The target was flagellar protein FlgN from a Rhodospirillaceae bacterium.

Target sequence: MTEPRLVIENFVDTMTQLMELLTAETNILNNNNYNELEPIQTRKLHLSKAYEDAQRKLQEQQNSLDCLNEDERQDLRDLYKKFRGVLSENMIVLRGSHDATERVIELVIDAVKKERGSQTQSIPAFKARPQGYKAYASA

Starting minibinder sequence: MSKLLKEFKKLMIFGLLGLAIFALNFTAREKAIEILEEIKEKDDDDDDDDEEEYEEKLKKAEEYQKAVKKSKKILEKAEKEYEEAEEEEEE

All structures and outcomes were computational predictions, with nothing measured in the laboratory.

## Step 1: K72V

Following K72V, the modelled complex showed impaired binding. In the binder's second helix, K72 had formed a salt bridge with target E102 and a backbone hydrogen bond to target H98. Valine removed a like-charge pairing with target R95 but retained only packing against H98. The lost polar contacts may have contributed, although the first helix also lost contacts. The starting design remained the template.

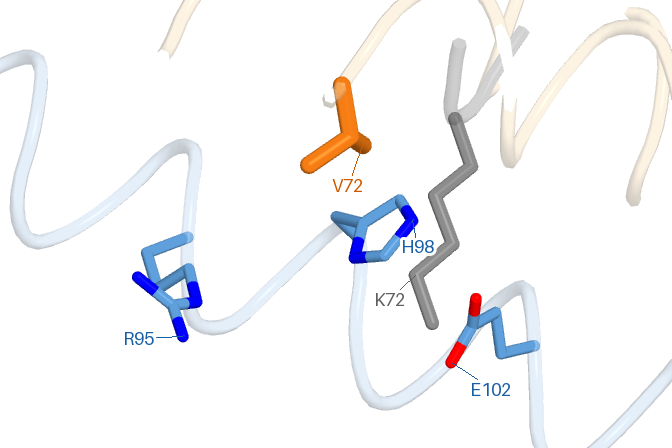
K72V, with the old side chain in gray, the new one in orange and target R95, H98 and E102 in blue. Throughout, dashed lines are the polar contacts of just the one model drawn; the text counts only contacts that most of the models share.

## Step 2: N25L, K72G, A85I

Together, N25L, K72G and A85I were expected to improve binding. In the first helix, L25 gave up a hydrogen bond to target T101 but extended its packing from H98 and T101 to S97. Binder G72 kept the backbone bond to target H98 without the salt bridge, and I85 only grazed the target. New hydrophobic contacts with target M91 and L94 may have helped, but no substitution was isolated. All three entered the template.

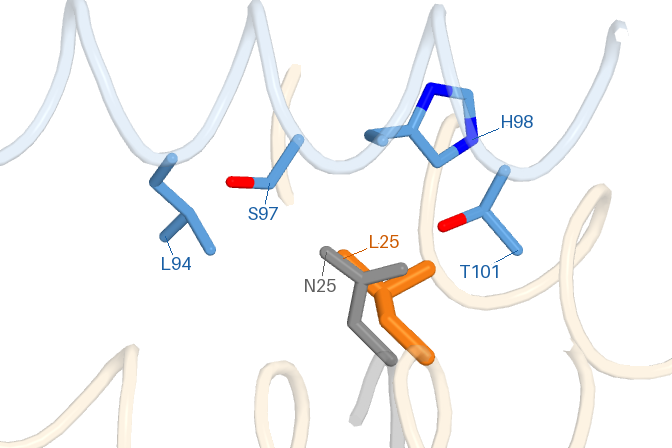
N25L beside target L94, S97, H98 and T101.

## Step 3: L4M, F26W, S71A

Introducing L4M, F26W and S71A gave no appreciable shift in predicted binding. Near the binder's N-terminus, M4 lost leucine's contact with target Y80, while the larger W26 reached target L37 as well as Y34. A71 had no steady partner. Gains and losses may have cancelled, and the template was retained.

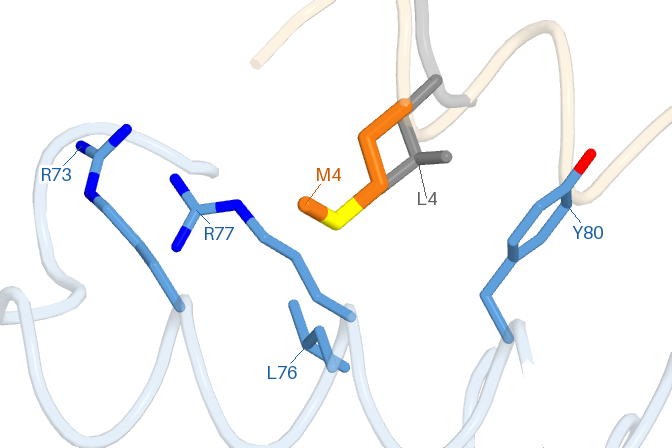
L4M beside target R73, L76, R77 and Y80.

## Step 4: L19Q

With L19Q, predicted affinity for the target improved. This first-helix leucine had rested against target Q41, K44 and L45, whereas the glutamine residue hydrogen-bonded to Q41 through its backbone. Nearby, binder F26 gained packing against target L94 and S97. A neutral polar residue may have suited this partly polar patch and let the helix settle differently. L19Q was carried forward.

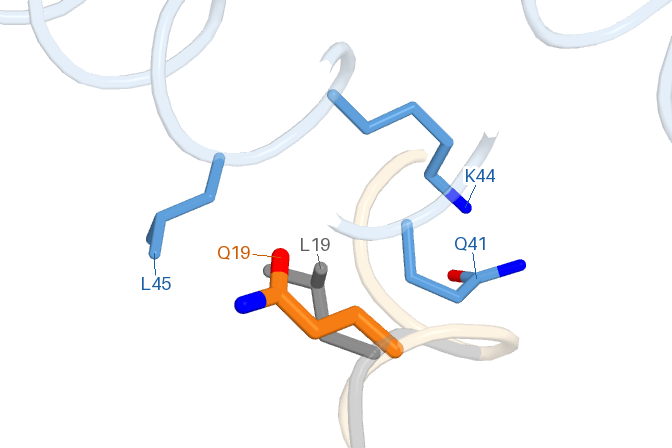
L19Q beside target Q41, K44 and L45.

## Step 5: Q65K

The computed outcome of Q65K for target engagement was essentially no change. Lysine preserved the second helix's packing against target I105 and I109 and added a salt bridge to E106. The cost of removing water from the charges may have offset their attraction. The substitution was not kept.

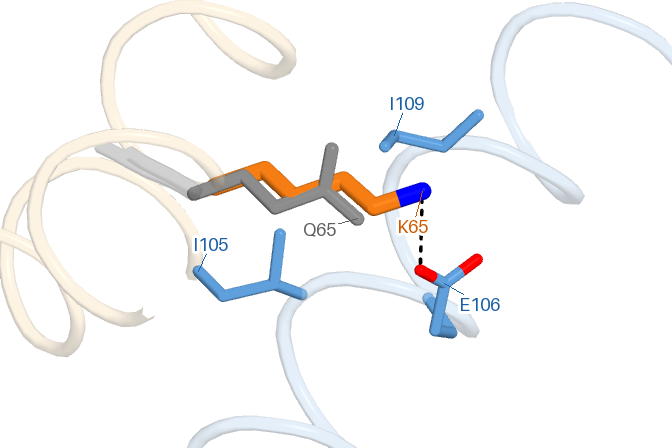
Q65K beside target I105, E106 and I109.

## Step 6: A28I, Y54L, Q65K

Following A28I, Y54L and Q65K, the modelled complex showed severely impaired binding. Binder I28 gained packing against target T101 and I105, and binder L54 exchanged target Q119 for V112. K65 again paired with target E106 but lost its packing. Since Q65K alone had been neutral, the other substitutions or their combination probably caused the decline. None was kept.

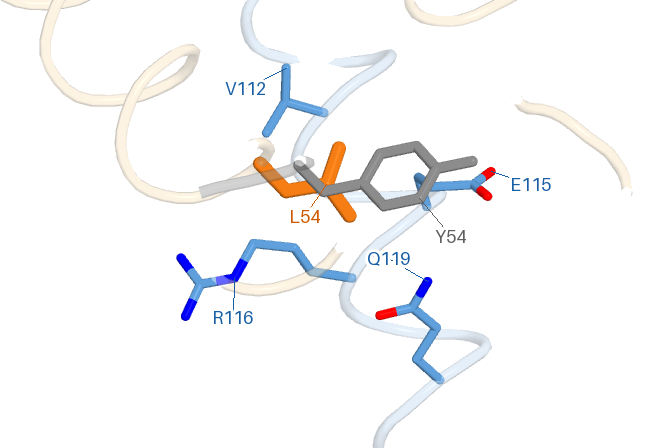
Y54L beside target V112, E115, R116 and Q119.

## Step 7: F22Y, L75F, E89I

F22Y, L75F and E89I were expected to weaken binding greatly. Binder Y22 traded target E38 and Q41 for L29 and L94, while binder F75 traded target H98 for M91. Near the binder's C-terminus, I89 could form neither glutamate's hydrogen bond to target Y80 nor its salt bridge with R84. This step did not separate the effects, and the template stood.

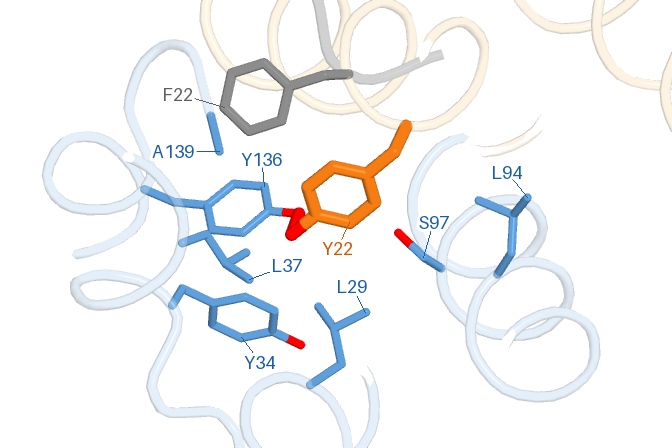
F22Y among target residues including L29, Y34, L37, L94 and S97.

## Step 8: L5S, E62W, S71H

Introducing L5S, E62W and S71H produced a decline in predicted binding, and the binder shifted on the target. Serine lost the contacts of binder L5 with hydrophobic target residues F11, L58 and L65, and H71 lacked the former hydrogen bond to target H98. New packing of W62 against target I109 apparently did not compensate. The template was unchanged.

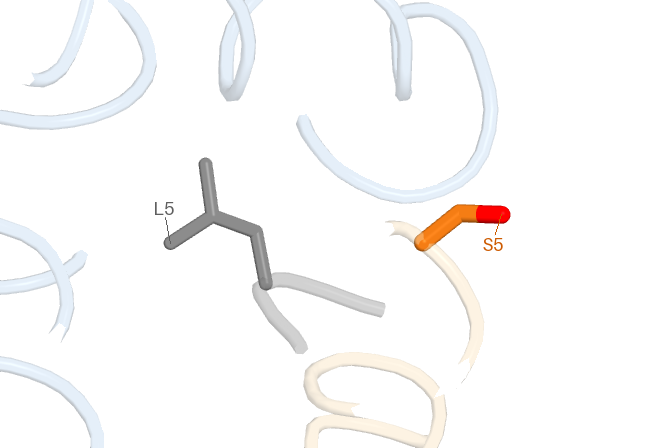
L5S, with the old binder overlaid on the new pose and no target residue near enough to show.

## Step 9: Q19E, A78G, E79Y

With Q19E, A78G and E79Y, predicted affinity worsened sharply. Binder E19 lay against target K44 and L45 without the backbone bond to Q41. Y79 hydrogen-bonded to the backbone of target M91 but forfeited the salt bridge with R95. G78 made no stable contact, and glycine may also have loosened the second helix. The set was discarded.

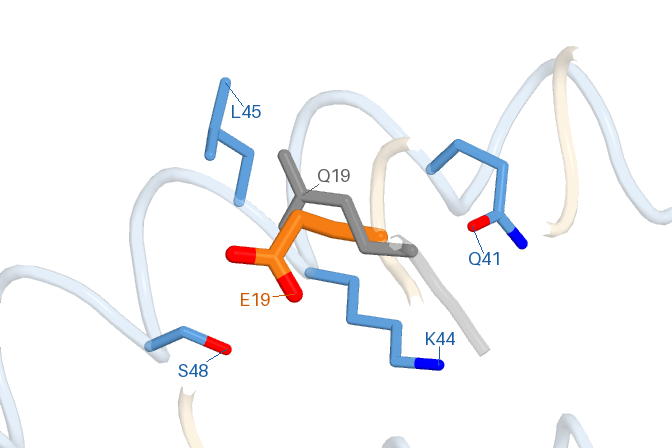
Q19E beside target Q41, K44, L45 and S48.

## Step 10: M12S, V68N, Y82M

The computed outcome of M12S, V68N and Y82M was a loss of engagement. Shortening binder M12 removed its packing against target L18, S48 and Y51, and M82 lacked tyrosine's hydrogen bond to the backbone of target R84. N68 gained hydrogen bonding to target H98 but left E102 and I105. The new polar contacts seemingly did not repay these losses, and the template stood.

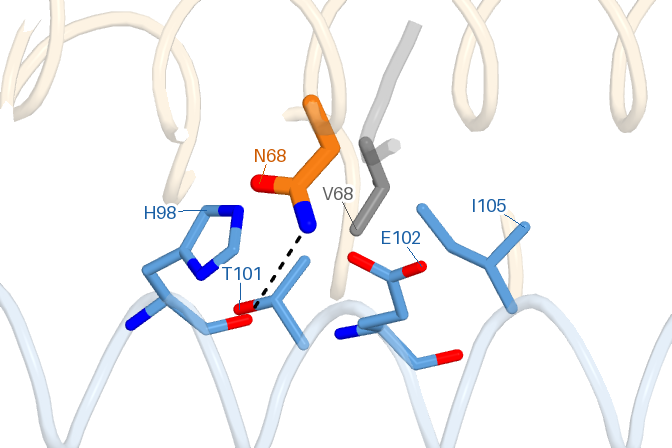
V68N beside target H98, T101, E102 and I105.

## Step 11: L11S

Following L11S, the modelled complex showed weaker binding. In the first helix, L11 had nestled among target Y80, F83, R84 and L87, whereas serine only brushed Y80 and L87. A small polar side chain probably left this largely hydrophobic site underfilled. Leucine was retained.

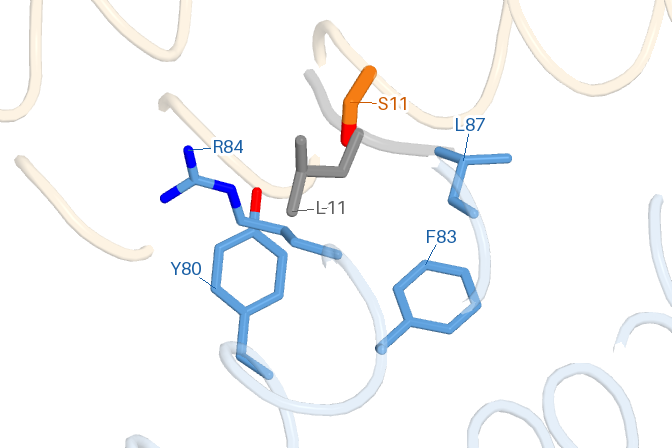
L11S beside target Y80, F83, R84 and L87.

## Step 12: L17K, L36I, L58A

L17K, L36I and L58A were expected to weaken binding. The charged K17 lost leucine's contacts with target M91 and L94, and the short A58 lost packing against target V112 and K113. I36 sat more firmly against target V108, but the missing leucine contacts plausibly outweighed that gain. None was carried forward.

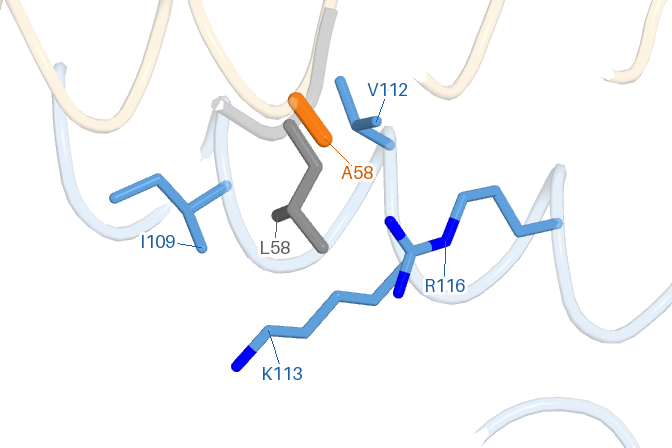
L58A beside target I109, V112, K113 and R116.

## Step 13: G18L

Introducing G18L left predicted binding about the same. This first-helix glycine had scarcely met the target, whereas leucine reached target M91 and L94. Meanwhile, binder L5 lost contact with target F11, and binder F8 with target L79 and F83, possibly offsetting the added packing. The template kept glycine.

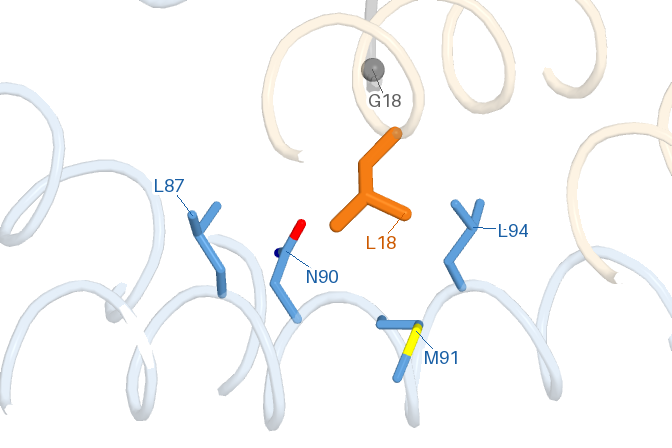
G18L beside target L87, N90, M91 and L94, with the old binder overlaid on the new pose.

## Step 14: E7K, M12A, Q19L

With E7K, M12A and Q19L, predicted affinity worsened. Binder K7 still lay against target Y80 despite the charge reversal, while A12 kept only target Y51. L19 regained its original packing and lost the backbone bond to target Q41. Reversing step 4 and shortening M12 were both plausible causes. The template was retained.

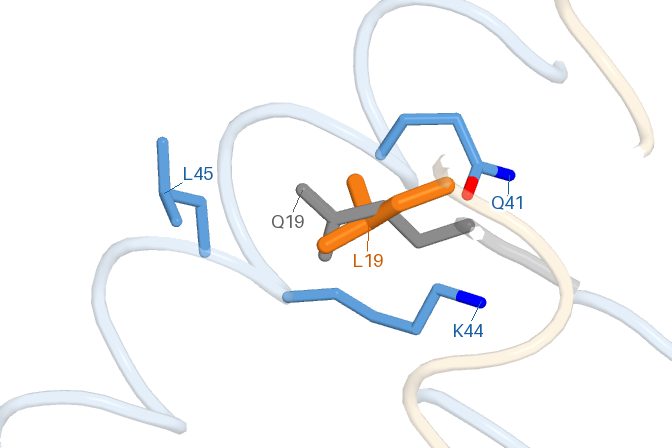
Q19L beside target Q41, K44 and L45.

## Step 15: Q19M, D44L, E51L

The computed outcome of Q19M, D44L and E51L was a large loss of engagement. Binder M19 touched target K44 but lacked the bond to Q41. L51 exchanged a salt bridge with target R116 for packing against T120. Binder loop position 44 had no steady partner before or after. Removing polar contacts may have been costly, and the set was discarded.

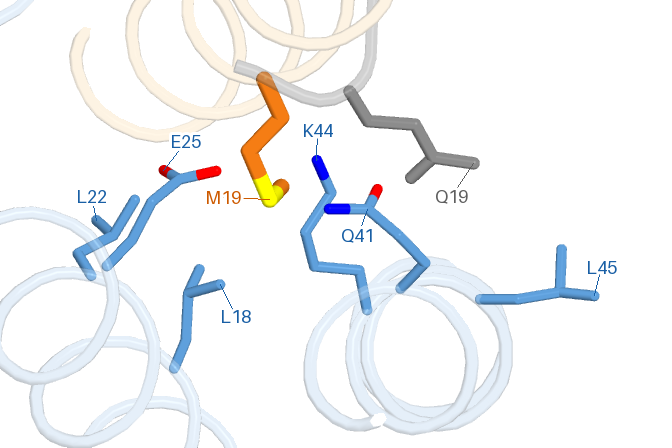
Q19M among target L18, L22, E25, Q41, K44 and L45.

## Step 16: S71V

Following S71V, the modelled complex showed impaired binding. The second-helix serine had hydrogen-bonded to target H98, whereas valine, lacking a hydroxyl, merely rested against it. This suggested that the histidine favored a small polar partner here, although serine had only grazed it in an earlier template. S71 was retained.

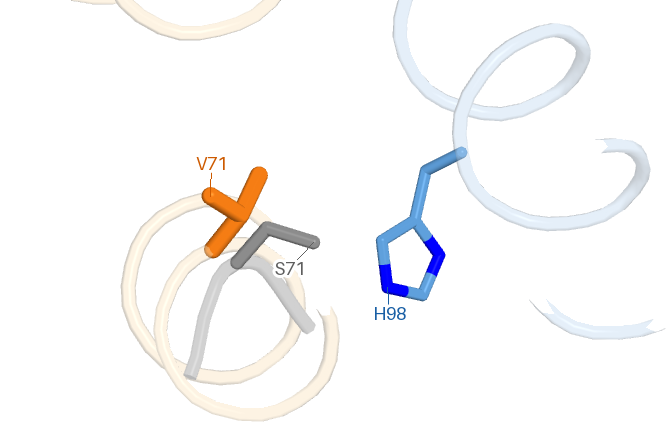
S71V beside target H98.

## Step 17: R29I, D44E, Y64W

R29I, D44E and Y64W were expected to weaken binding greatly. Binder I29 preserved arginine's packing against target Y34 and T101 and added V104. E44 had no stable partner, and W64, like tyrosine, only skimmed target I105. These local contacts did not explain the decline. The template was unchanged.

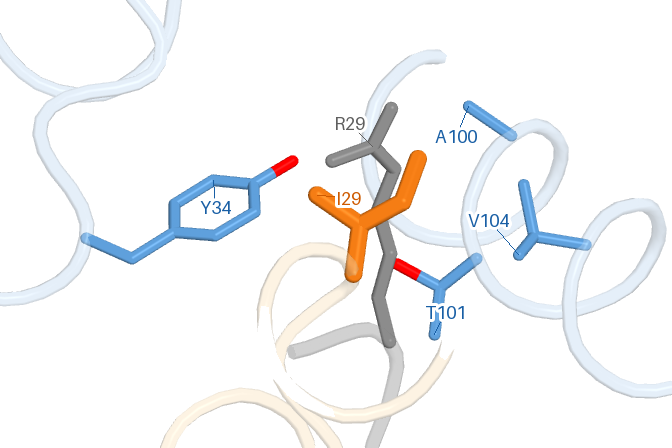
R29I beside target Y34, A100, T101 and V104, with the old binder overlaid on the new pose.

## Step 18: L75F

Introducing L75F alone produced a steep decline in predicted binding. Binder L75 had fitted against target L94, R95 and H98, and phenylalanine exchanged H98 for M91. Distant contacts with target F11, L18 and L79 also disappeared, suggesting that the bulky ring disturbed the binder's seating. It may likewise have contributed in step 7. Leucine was retained.

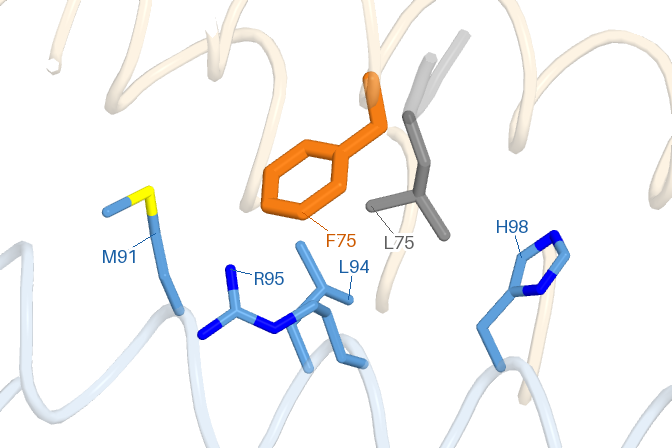
L75F beside target M91, L94, R95 and H98.

## The resulting design

The best design was the template from step 4, carrying L19Q, N25L, K72G and A85I. Its predicted binding was far better than that of the starting design, and its interface was modelled with confidence.

Final sequence: MSKLLKEFKKLMIFGLLGQAIFALLFTAREKAIEILEEIKEKDDDDDDDDEEEYEEKLKKAEEYQKAVKKSGKILEKAEKEYEEIEEEEEE

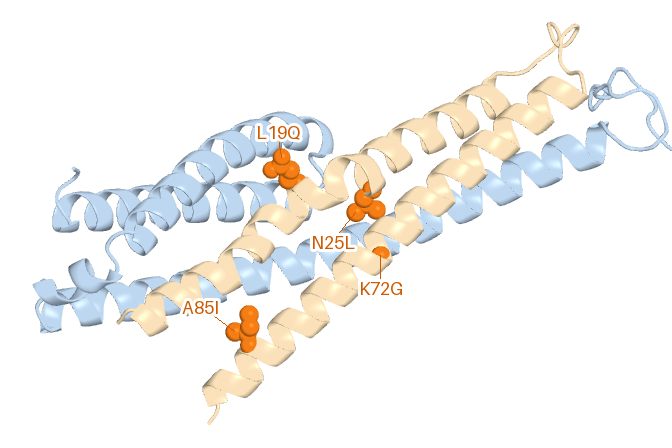
The final complex, with the target in pale blue, the binder in pale orange and side chains differing from the start as orange spheres.

## What the predictions favored

Along the binder's first helix, the predictions favored substantial hydrophobic side chains at L5, F8, L11, M12 and L17, covering a target surface that included F11, L18, Y80, F83, L87 and M91. Of these binder residues, only L11 was tested alone. Binder F22, L25 and F26 continued the packing around target L37, L94 and H98, while binder L58 covered target V112.

Single substitutions supported glutamine at binder position 19 near target Q41, a small hydrogen-bonding residue at 71 facing target H98, and leucine over phenylalanine at 75. Acidic binder residues E51, E79 and E89 paired with target R116, R95 and R84, respectively. Every set that replaced one of these glutamates fared far worse, though other substitutions always accompanied the loss.

The predictions thus argued against shrinking the hydrophobic anchors, replacing these polar partners with nonpolar ones, or crowding position 75. Extra contacts alone, as with Q65K or G18L, brought no predicted gain.